# Varying a minibinder against a putative GTPase

The target is a putative GTPase from the bacterial family Micromonosporaceae, and the sequence used here may be just one domain of it. The site spans a helix, the loop and strand that follow it, and residues near the N-terminus.

Target sequence: MPLIRVVVLVGLFSAKVRDYQEQLDALERQVQALGIQVHGRFVQRRGISAGGVRLLTSPLSRRFLLGPGKLEQVVAACEAGNVDAVVFINELTTHQARSLTIRLGRPALTRADVIRSASGRLC

Starting binder, 69 residues: DEENLSEEEEAEIDREFREVAARFYRRLLARVGGDRAEAARLFRPMFEYVQRLFPRISESVEAFVAAVQ

Predicted starting complex, target first:
Amino acid sequence: MPLIRVVVLVGLFSAKVRDYQEQLDALERQVQALGIQVHGRFVQRRGISAGGVRLLTSPLSRRFLLGPGKLEQVVAACEAGNVDAVVFINELTTHQARSLTIRLGRPALTRADVIRSASGRLC
Amino acid sequence: DEENLSEEEEAEIDREFREVAARFYRRLLARVGGDRAEAARLFRPMFEYVQRLFPRISESVEAFVAAVQ
């Protein structure tokens, strides 16, 4: 019995990437093929955060990948959907994966983690 | 850049990460009605993932769950 049954998908994309919807659709299909339910999807495009507090300054983005408003939205969705994990289409540094897991209160998995576990381990 | 983290920052992250893993395990334990053997079996894939990110967290899933109580 897999531990992870319900997830949320998240992606951070450069504003130059036009096919981000297709990329998330592909990830969703991969996750669903493993028998995992997708509760929701969240996208952030690279740019100045709403509210103008800081331009894209390195320390917060380096810890969490996402801006704080988007991160709050993901946290709320995870609680509302009682999701088991969050799957990021982006690669995460070890520091980011740990920091996100702490903030989310549940595992922050990468696309690579999901693909690697296609042989029947974590997901 | 990951090499800018201090030892104190890493230690704090380690403690918080361990707490998240402990809460996850306690939720599984509650889900299976306190059946520790079943909870540990279900938790093992999550522990292995956690251990890849944080090798110092515990030597084994058995050691981890024994400490969580």
């Amino acid at each position: 019995m897999p531990l992870i049954r319900v997830v949320v998908l998240v992606g951070l994309f450069s504003a130059k990437v036009r096919d981000y919807q297709e990329q998330l659709d592909a990830l969703e299909r991969q996750v669903q093929a493993l028998g995992i339910q997708v509760h929701g999807r969240f996208v952030q495009r690279r740019g100045i955060s709403a509210g103008g507090v800081r331009l894209l300054t390195s320390p917060l983005s380096r810890r969490f990948l996402l801006g704080p408003g988007k991160l709050e939205q993901v946290v709320a969705a995870c609680e509302a959907g009682n999701v088991d994990a969050v799957v990021f289409i982006n690669e995460l540094t070890t520091h980011q994966a740990r920091s996100l897991t702490i903030r989310l209160g549940r595992p922050a998995l990468t696309r690579a983690d999901v693909i690697r576990s296609a042989s029947g381990r974590l997901c | 850049d990951e090499e800018n983290l201090s030892e104190e920052e890493e230690a704090e992250i380690d403690r918080e990460f361990r707490e998240v893993a402990a809460r996850f395990y306690r939720r599984l334990l509650a889900r299976v009605g306190g059946d520790r053997a079943e909870a540990a079996r279900l938790f093992r894939p999550m522990f292995e993932y956690v251990q890849r990110l944080f090798p110092r967290i515990s030597e084994s899933v058995e050691a981890f769950v024994a400490a969580v109580q």

The binder's first helix runs past target R98, T101, I102 and G105 toward L3. Its second helix meets target A97, P107, L109 and L122. All structures and binding outcomes here are model predictions, so experiments could show something different.

Each round compares one binder mutation with the parent, the best design so far.

## Round 1: F17V

Binder F17, in the first helix, rests against target R98, T101 and I102. The valine variant is superior by the score and becomes the parent.

V17 only grazes I102, but other contacts appear: binder V20 reaches target R106, binder F24 meets target D84, and binder R31 hydrogen-bonds to the backbone of target L3. Removing the bulky ring may let the helix settle more favorably.

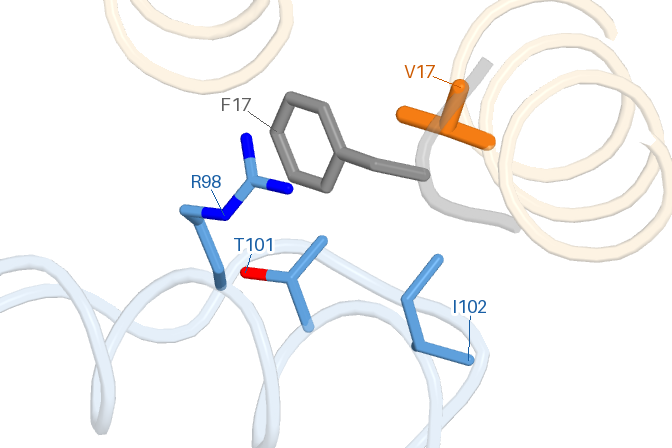
F17V beside target R98, T101 and I102, with the old side chain in gray, the new one in orange and target residues in blue. Only one of the repeated predictions is pictured each time, with dashes for its possible hydrogen bonds; the discussion ignores those that don't recur across predictions.

## Round 2: R23Y

Binder R23 makes only glancing contact with target G105. With tyrosine here, the design is far inferior by the score.

Y23 gains a hydrogen bond to target N82, so the contacts do not explain the drop. A rigid ring may suit this spot less well than a flexible, charged chain.

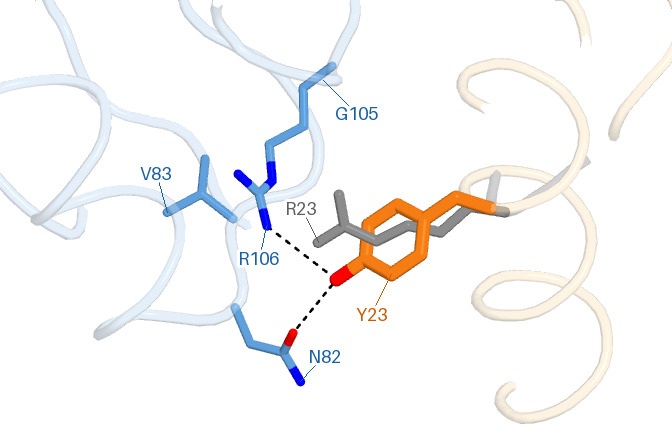
R23Y with target N82, G105 and R106.

## Round 3: V20Y

Binder V20 sits against the target loop at G105 and R106. The score rates the tyrosine variant far inferior.

Y20 keeps G105 but loses R106, and binder E16 parts from target I102. Glycine allows a close approach, which a compact valine probably exploits better than a large ring.

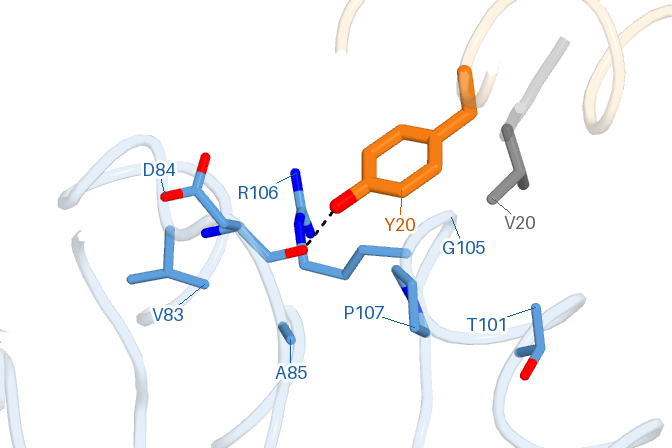
V20Y near target T101, G105, R106 and P107.

## Round 4: R27H

In the first helix, binder R27 forms a salt bridge with target D84. Histidine proves inferior by the score.

H27 hydrogen-bonds to target R5 instead. Shorter and mostly uncharged, histidine likely cannot replace arginine's attraction to the aspartate.

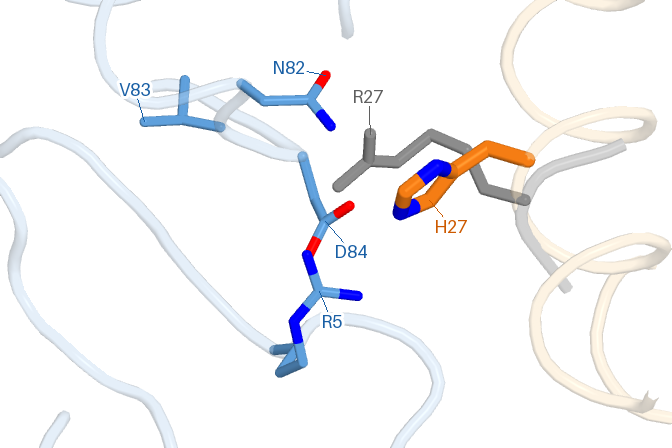
R27H with target R5, N82 and D84.

## Round 5: F24H

The ring of binder F24 lies among target L3, D84 and P107. By the score, histidine is inferior here.

H24 retains only D84, and binder R31 and M46 both lose contact with target L3. A polar ring seems a poorer partner for the hydrocarbon surfaces of leucine and proline.

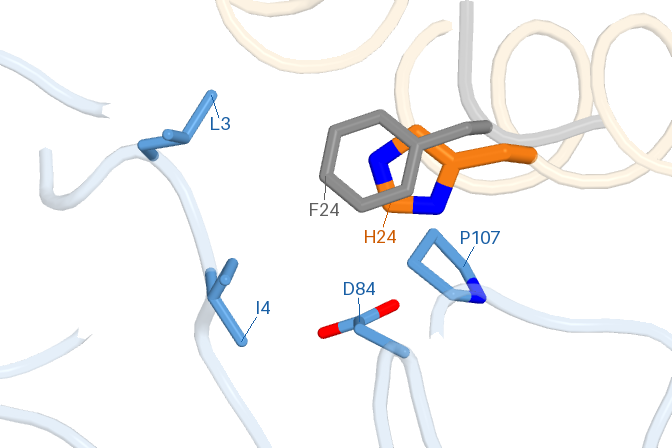
F24H among target L3, D84 and P107.

## Round 6: E16W

Binder E16 leans on I102 in the target helix. Tryptophan gives a design that is far inferior by the score.

W16 still touches I102 and adds a hydrogen bond to its backbone, while binder V20 loses target R106. The large indole may shift the helix, though these small contact changes hardly account for so large a decline.

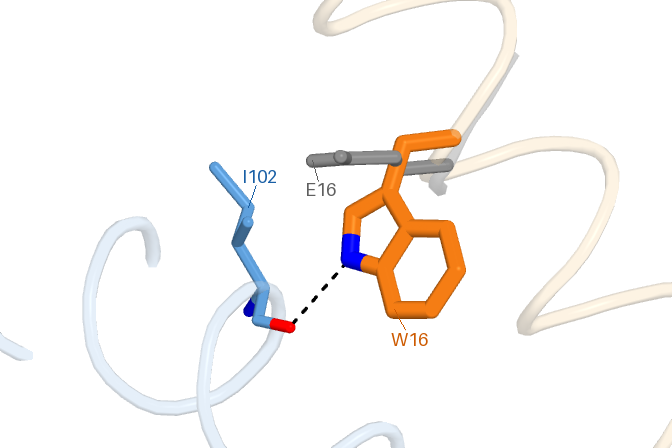
E16W next to target I102.

## Round 7: L53D

At the end of the second helix, binder L53 contacts target A97, and its backbone hydrogen-bonds to target R98. Aspartate is far inferior by the score.

D53 loses both interactions and merely brushes R98. The nearby positive charge apparently does not compensate for giving up leucine's nonpolar surface.

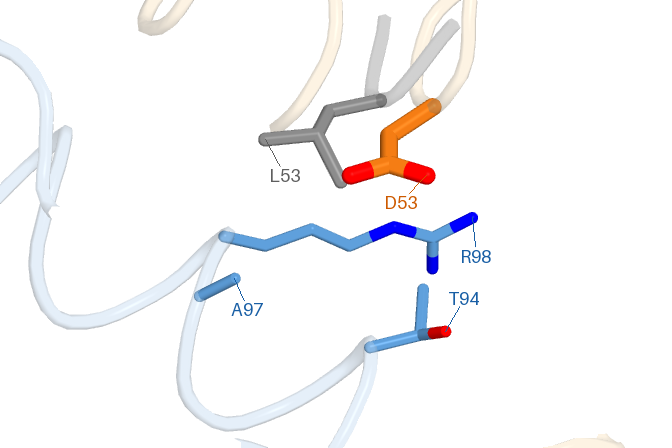
L53D with target T94, A97 and R98.

## Round 8: L53Q

The same binder leucine, in contact with target A97 and R98, now becomes glutamine. This variant also scores as far inferior.

Q53 only skims target T94, A97 and R98. Since glutamine is neutral, the likely problem shared with aspartate is lost hydrophobic packing.

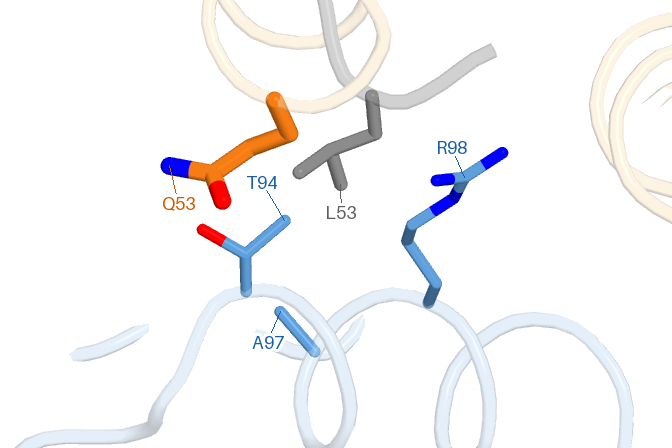
L53Q beside target T94, A97 and R98.

## Round 9: R31W

Binder R31 forms a salt bridge with target D84, hydrogen-bonds to the backbone of target L3, and lies against the similarly charged target R5. The tryptophan variant comes out far inferior by the score.

W31 rests on target M1 and R5 with neither polar interaction. Those bonds appear to be worth more than any relief from repulsion between the arginines.

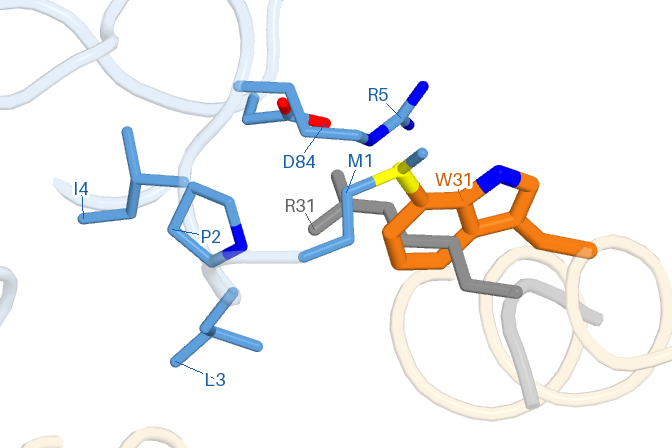
R31W near target M1, L3, R5 and D84.

## Round 10: M46E

From the second helix, binder M46 reaches target L3, I4 and P107. Glutamate leaves the design far inferior by the score.

E46 keeps L3 and P107 but loses I4, and binder F24 shifts from target L3 and D84 toward G105 and R106. Placing a charge against this nonpolar patch probably carries a cost, because the carboxylate must shed water.

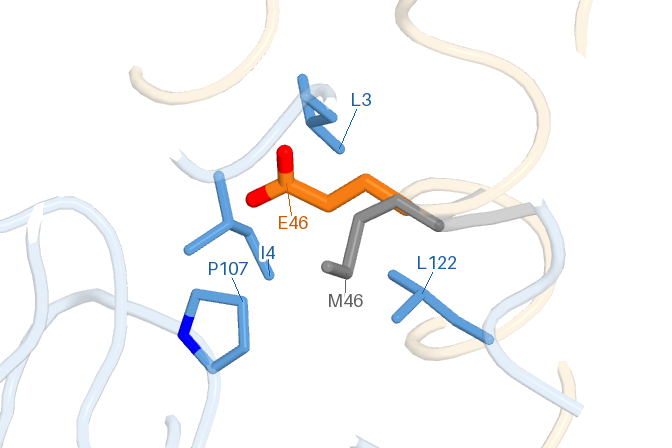
M46E with target L3, I4 and P107.

## Round 11: F24D

Aspartate replaces binder F24, whose ring touches target L3, D84 and P107. The result is far inferior by the score.

D24 makes no consistent contact with the target. It is probably too short and polar to fill the ring's place, and target D84 may repel it.

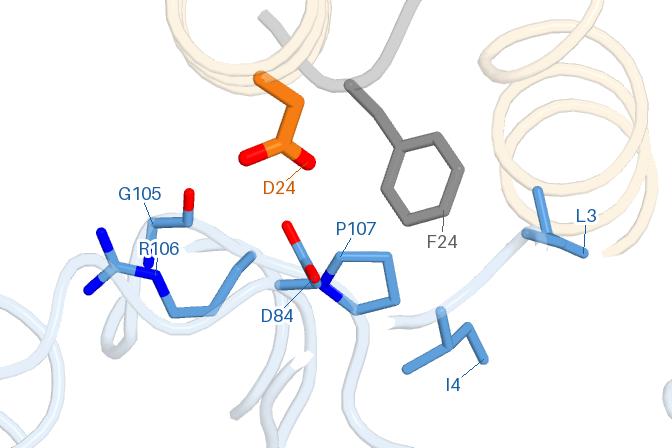
F24D near target L3, D84 and P107.

## Round 12: F24K

Lysine now takes the place of binder F24 among target L3, D84 and P107. The score places this variant far below the parent too.

K24 has only marginal contact with target V83 and D84, and binder R31 loses its bond to target L3. With histidine and both charges inferior, the position seems to need a large nonpolar surface despite its acidic neighbor.

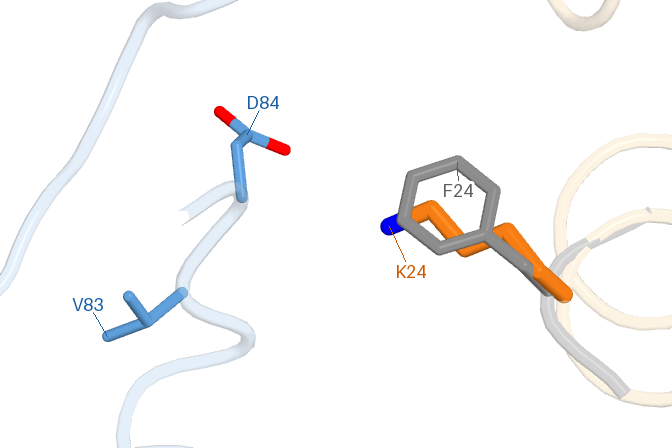
F24K beside target V83 and D84, with the old binder superimposed on the new pose.

## Round 13: L28F

Binder L28 meets target L3 in a contact between two leucines. Phenylalanine is inferior by the score.

F28 still touches L3, but binder V20 loses target R106 and binder Y49 loses target D113. The added bulk may nudge the binder out of position without supplying a new partner.

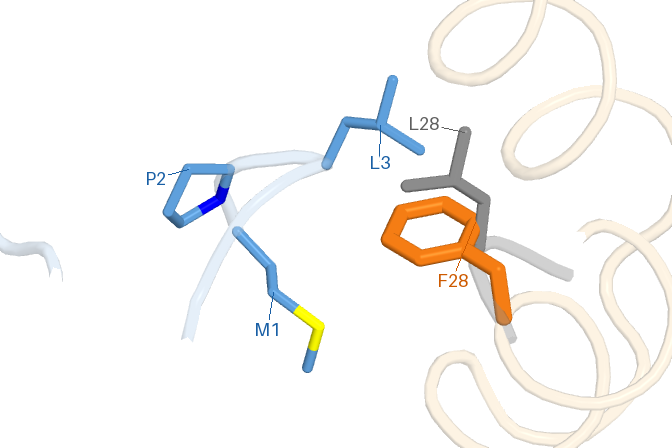
L28F with target M1, P2 and L3.

## Round 14: V20Q

Binder V20, nestled against target G105 and R106, becomes glutamine. By the score, the change yields a far inferior design.

Q20 keeps G105 and hydrogen-bonds to the backbone of target T101, but loses R106. Binder E16 and F24 also lose target I102 and P107, respectively. The new bond apparently cannot offset the disturbed packing.

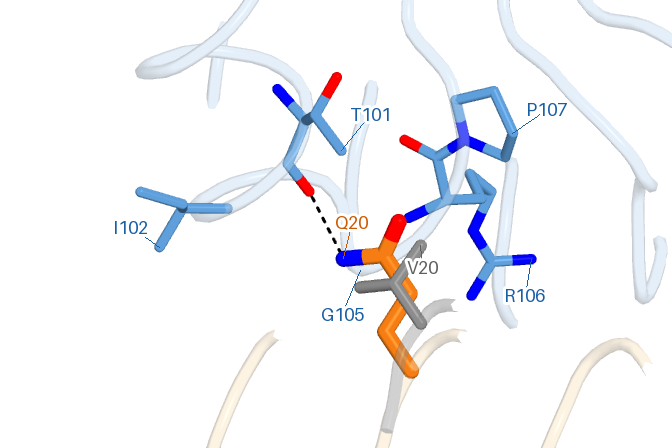
V20Q near target T101, G105 and R106.

## Round 15: L53A

Alanine trims binder L53, which contacts target A97 and R98, to a single methyl group. The variant is far inferior by the score.

The prediction cannot place this binder reliably, so its contacts cannot be interpreted. Taken with aspartate and glutamine, the result suggests that the position needs size as well as nonpolar character.

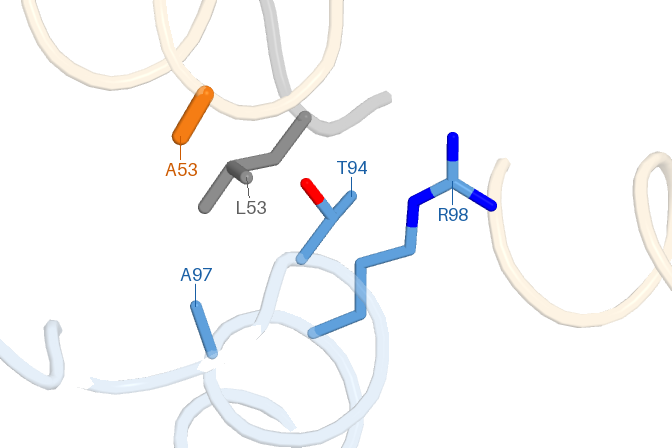
L53A with target T94, A97 and R98.

## Round 16: Y49W

Binder Y49, in the second helix, hydrogen-bonds to the backbone of target A108 and touches target L109, D113 and L122. Tryptophan is superior by the score and joins V17 in the new parent.

W49 gives up that hydrogen bond but lies across target P107, A108, L109 and L122. Its broader ring probably covers this largely nonpolar surface more fully.

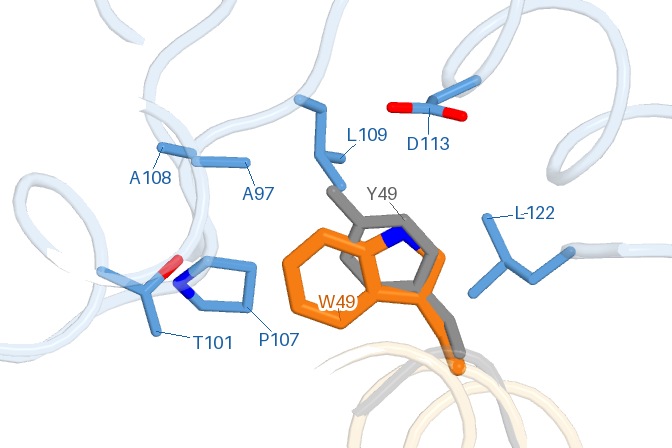
Y49W beside target P107, A108, L109, D113 and L122.

## Round 17: V20S

In this parent, binder V20 still contacts target G105 and R106. The score rates serine inferior.

S20 touches G105 and hydrogen-bonds to its backbone, but loses R106, while binder E16 loses target I102. Tyrosine and glutamine share both losses, suggesting that valine's compact, nonpolar shape helps seat this stretch of helix.

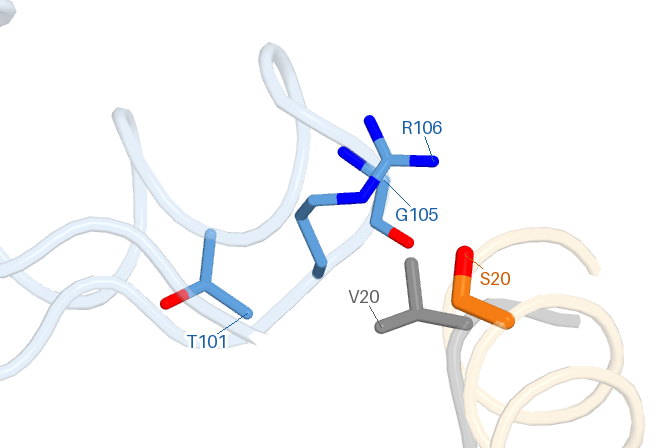
V20S with target T101, G105 and R106.

## Round 18: V17L

Binder V17 now rests against target I102. Leucine, one carbon larger, is superior by the score and is carried forward.

L17 reaches both T101 and I102 on the target, and binder V20 and W49 also gain contact with T101. Leucine plausibly offers more reach than valine without the rigid bulk of phenylalanine.

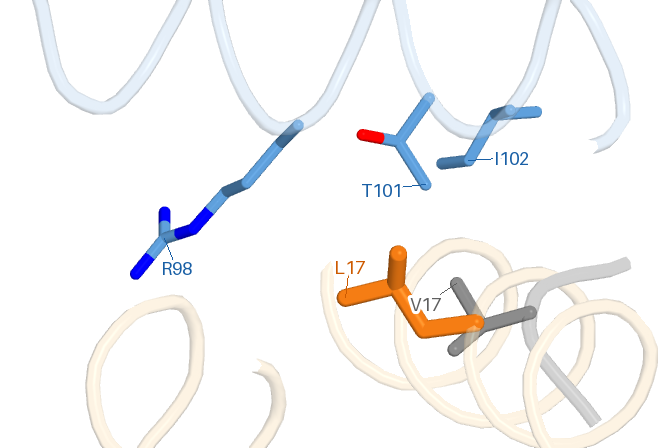
V17L near target R98, T101 and I102.

## The resulting design

The best design of the series differs from the start by F17L and Y49W. It is far superior to the start by the score, and its interface is predicted with confidence.

Final sequence: DEENLSEEEEAEIDRELREVAARFYRRLLARVGGDRAEAARLFRPMFEWVQRLFPRISESVEAFVAAVQ

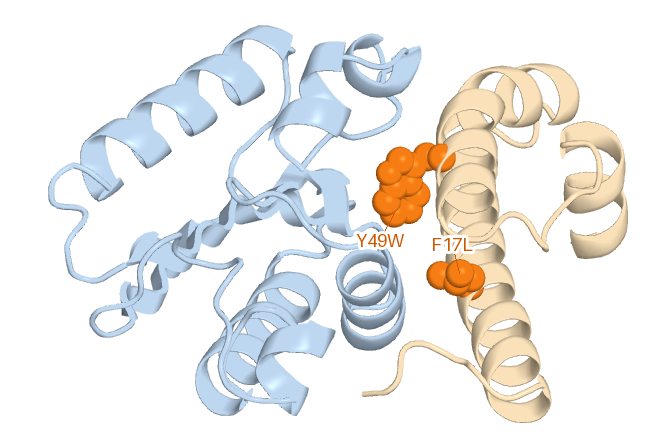
The final complex, with the target in pale blue, the binder in pale orange and the changed side chains, L17 and W49, as orange spheres.

## What this target wants from a binder

The predictions favor a nonpolar core with side chains sized to each spot. Against target T101 and I102, binder position 17 does best with a medium aliphatic residue, leucine. Position 20 favors compact valine beside target G105 over aromatic or polar replacements. Around target L3 and P107, the favored binder residues are F24, L28 and M46: avoid polarity at 24, added bulk at 28 and negative charge at 46.

On the second helix, the predictions favor a broad aromatic at position 49. In the final model, this tryptophan covers target T101, P107, A108 and L109 and hydrogen-bonds to target D113. Position 53 favors leucine against target A97 and R98 over small, polar or acidic side chains.

Beside the core, the predictions favor keeping the binder's charged residues. R27 and R31 form salt bridges with target D84, R23 hydrogen-bonds to the backbone of target G105, and E16 lies against target I102. The ring-bearing replacement tried at each is inferior. Across the site, avoid trading a close nonpolar fit or a salt bridge for a lone new hydrogen bond.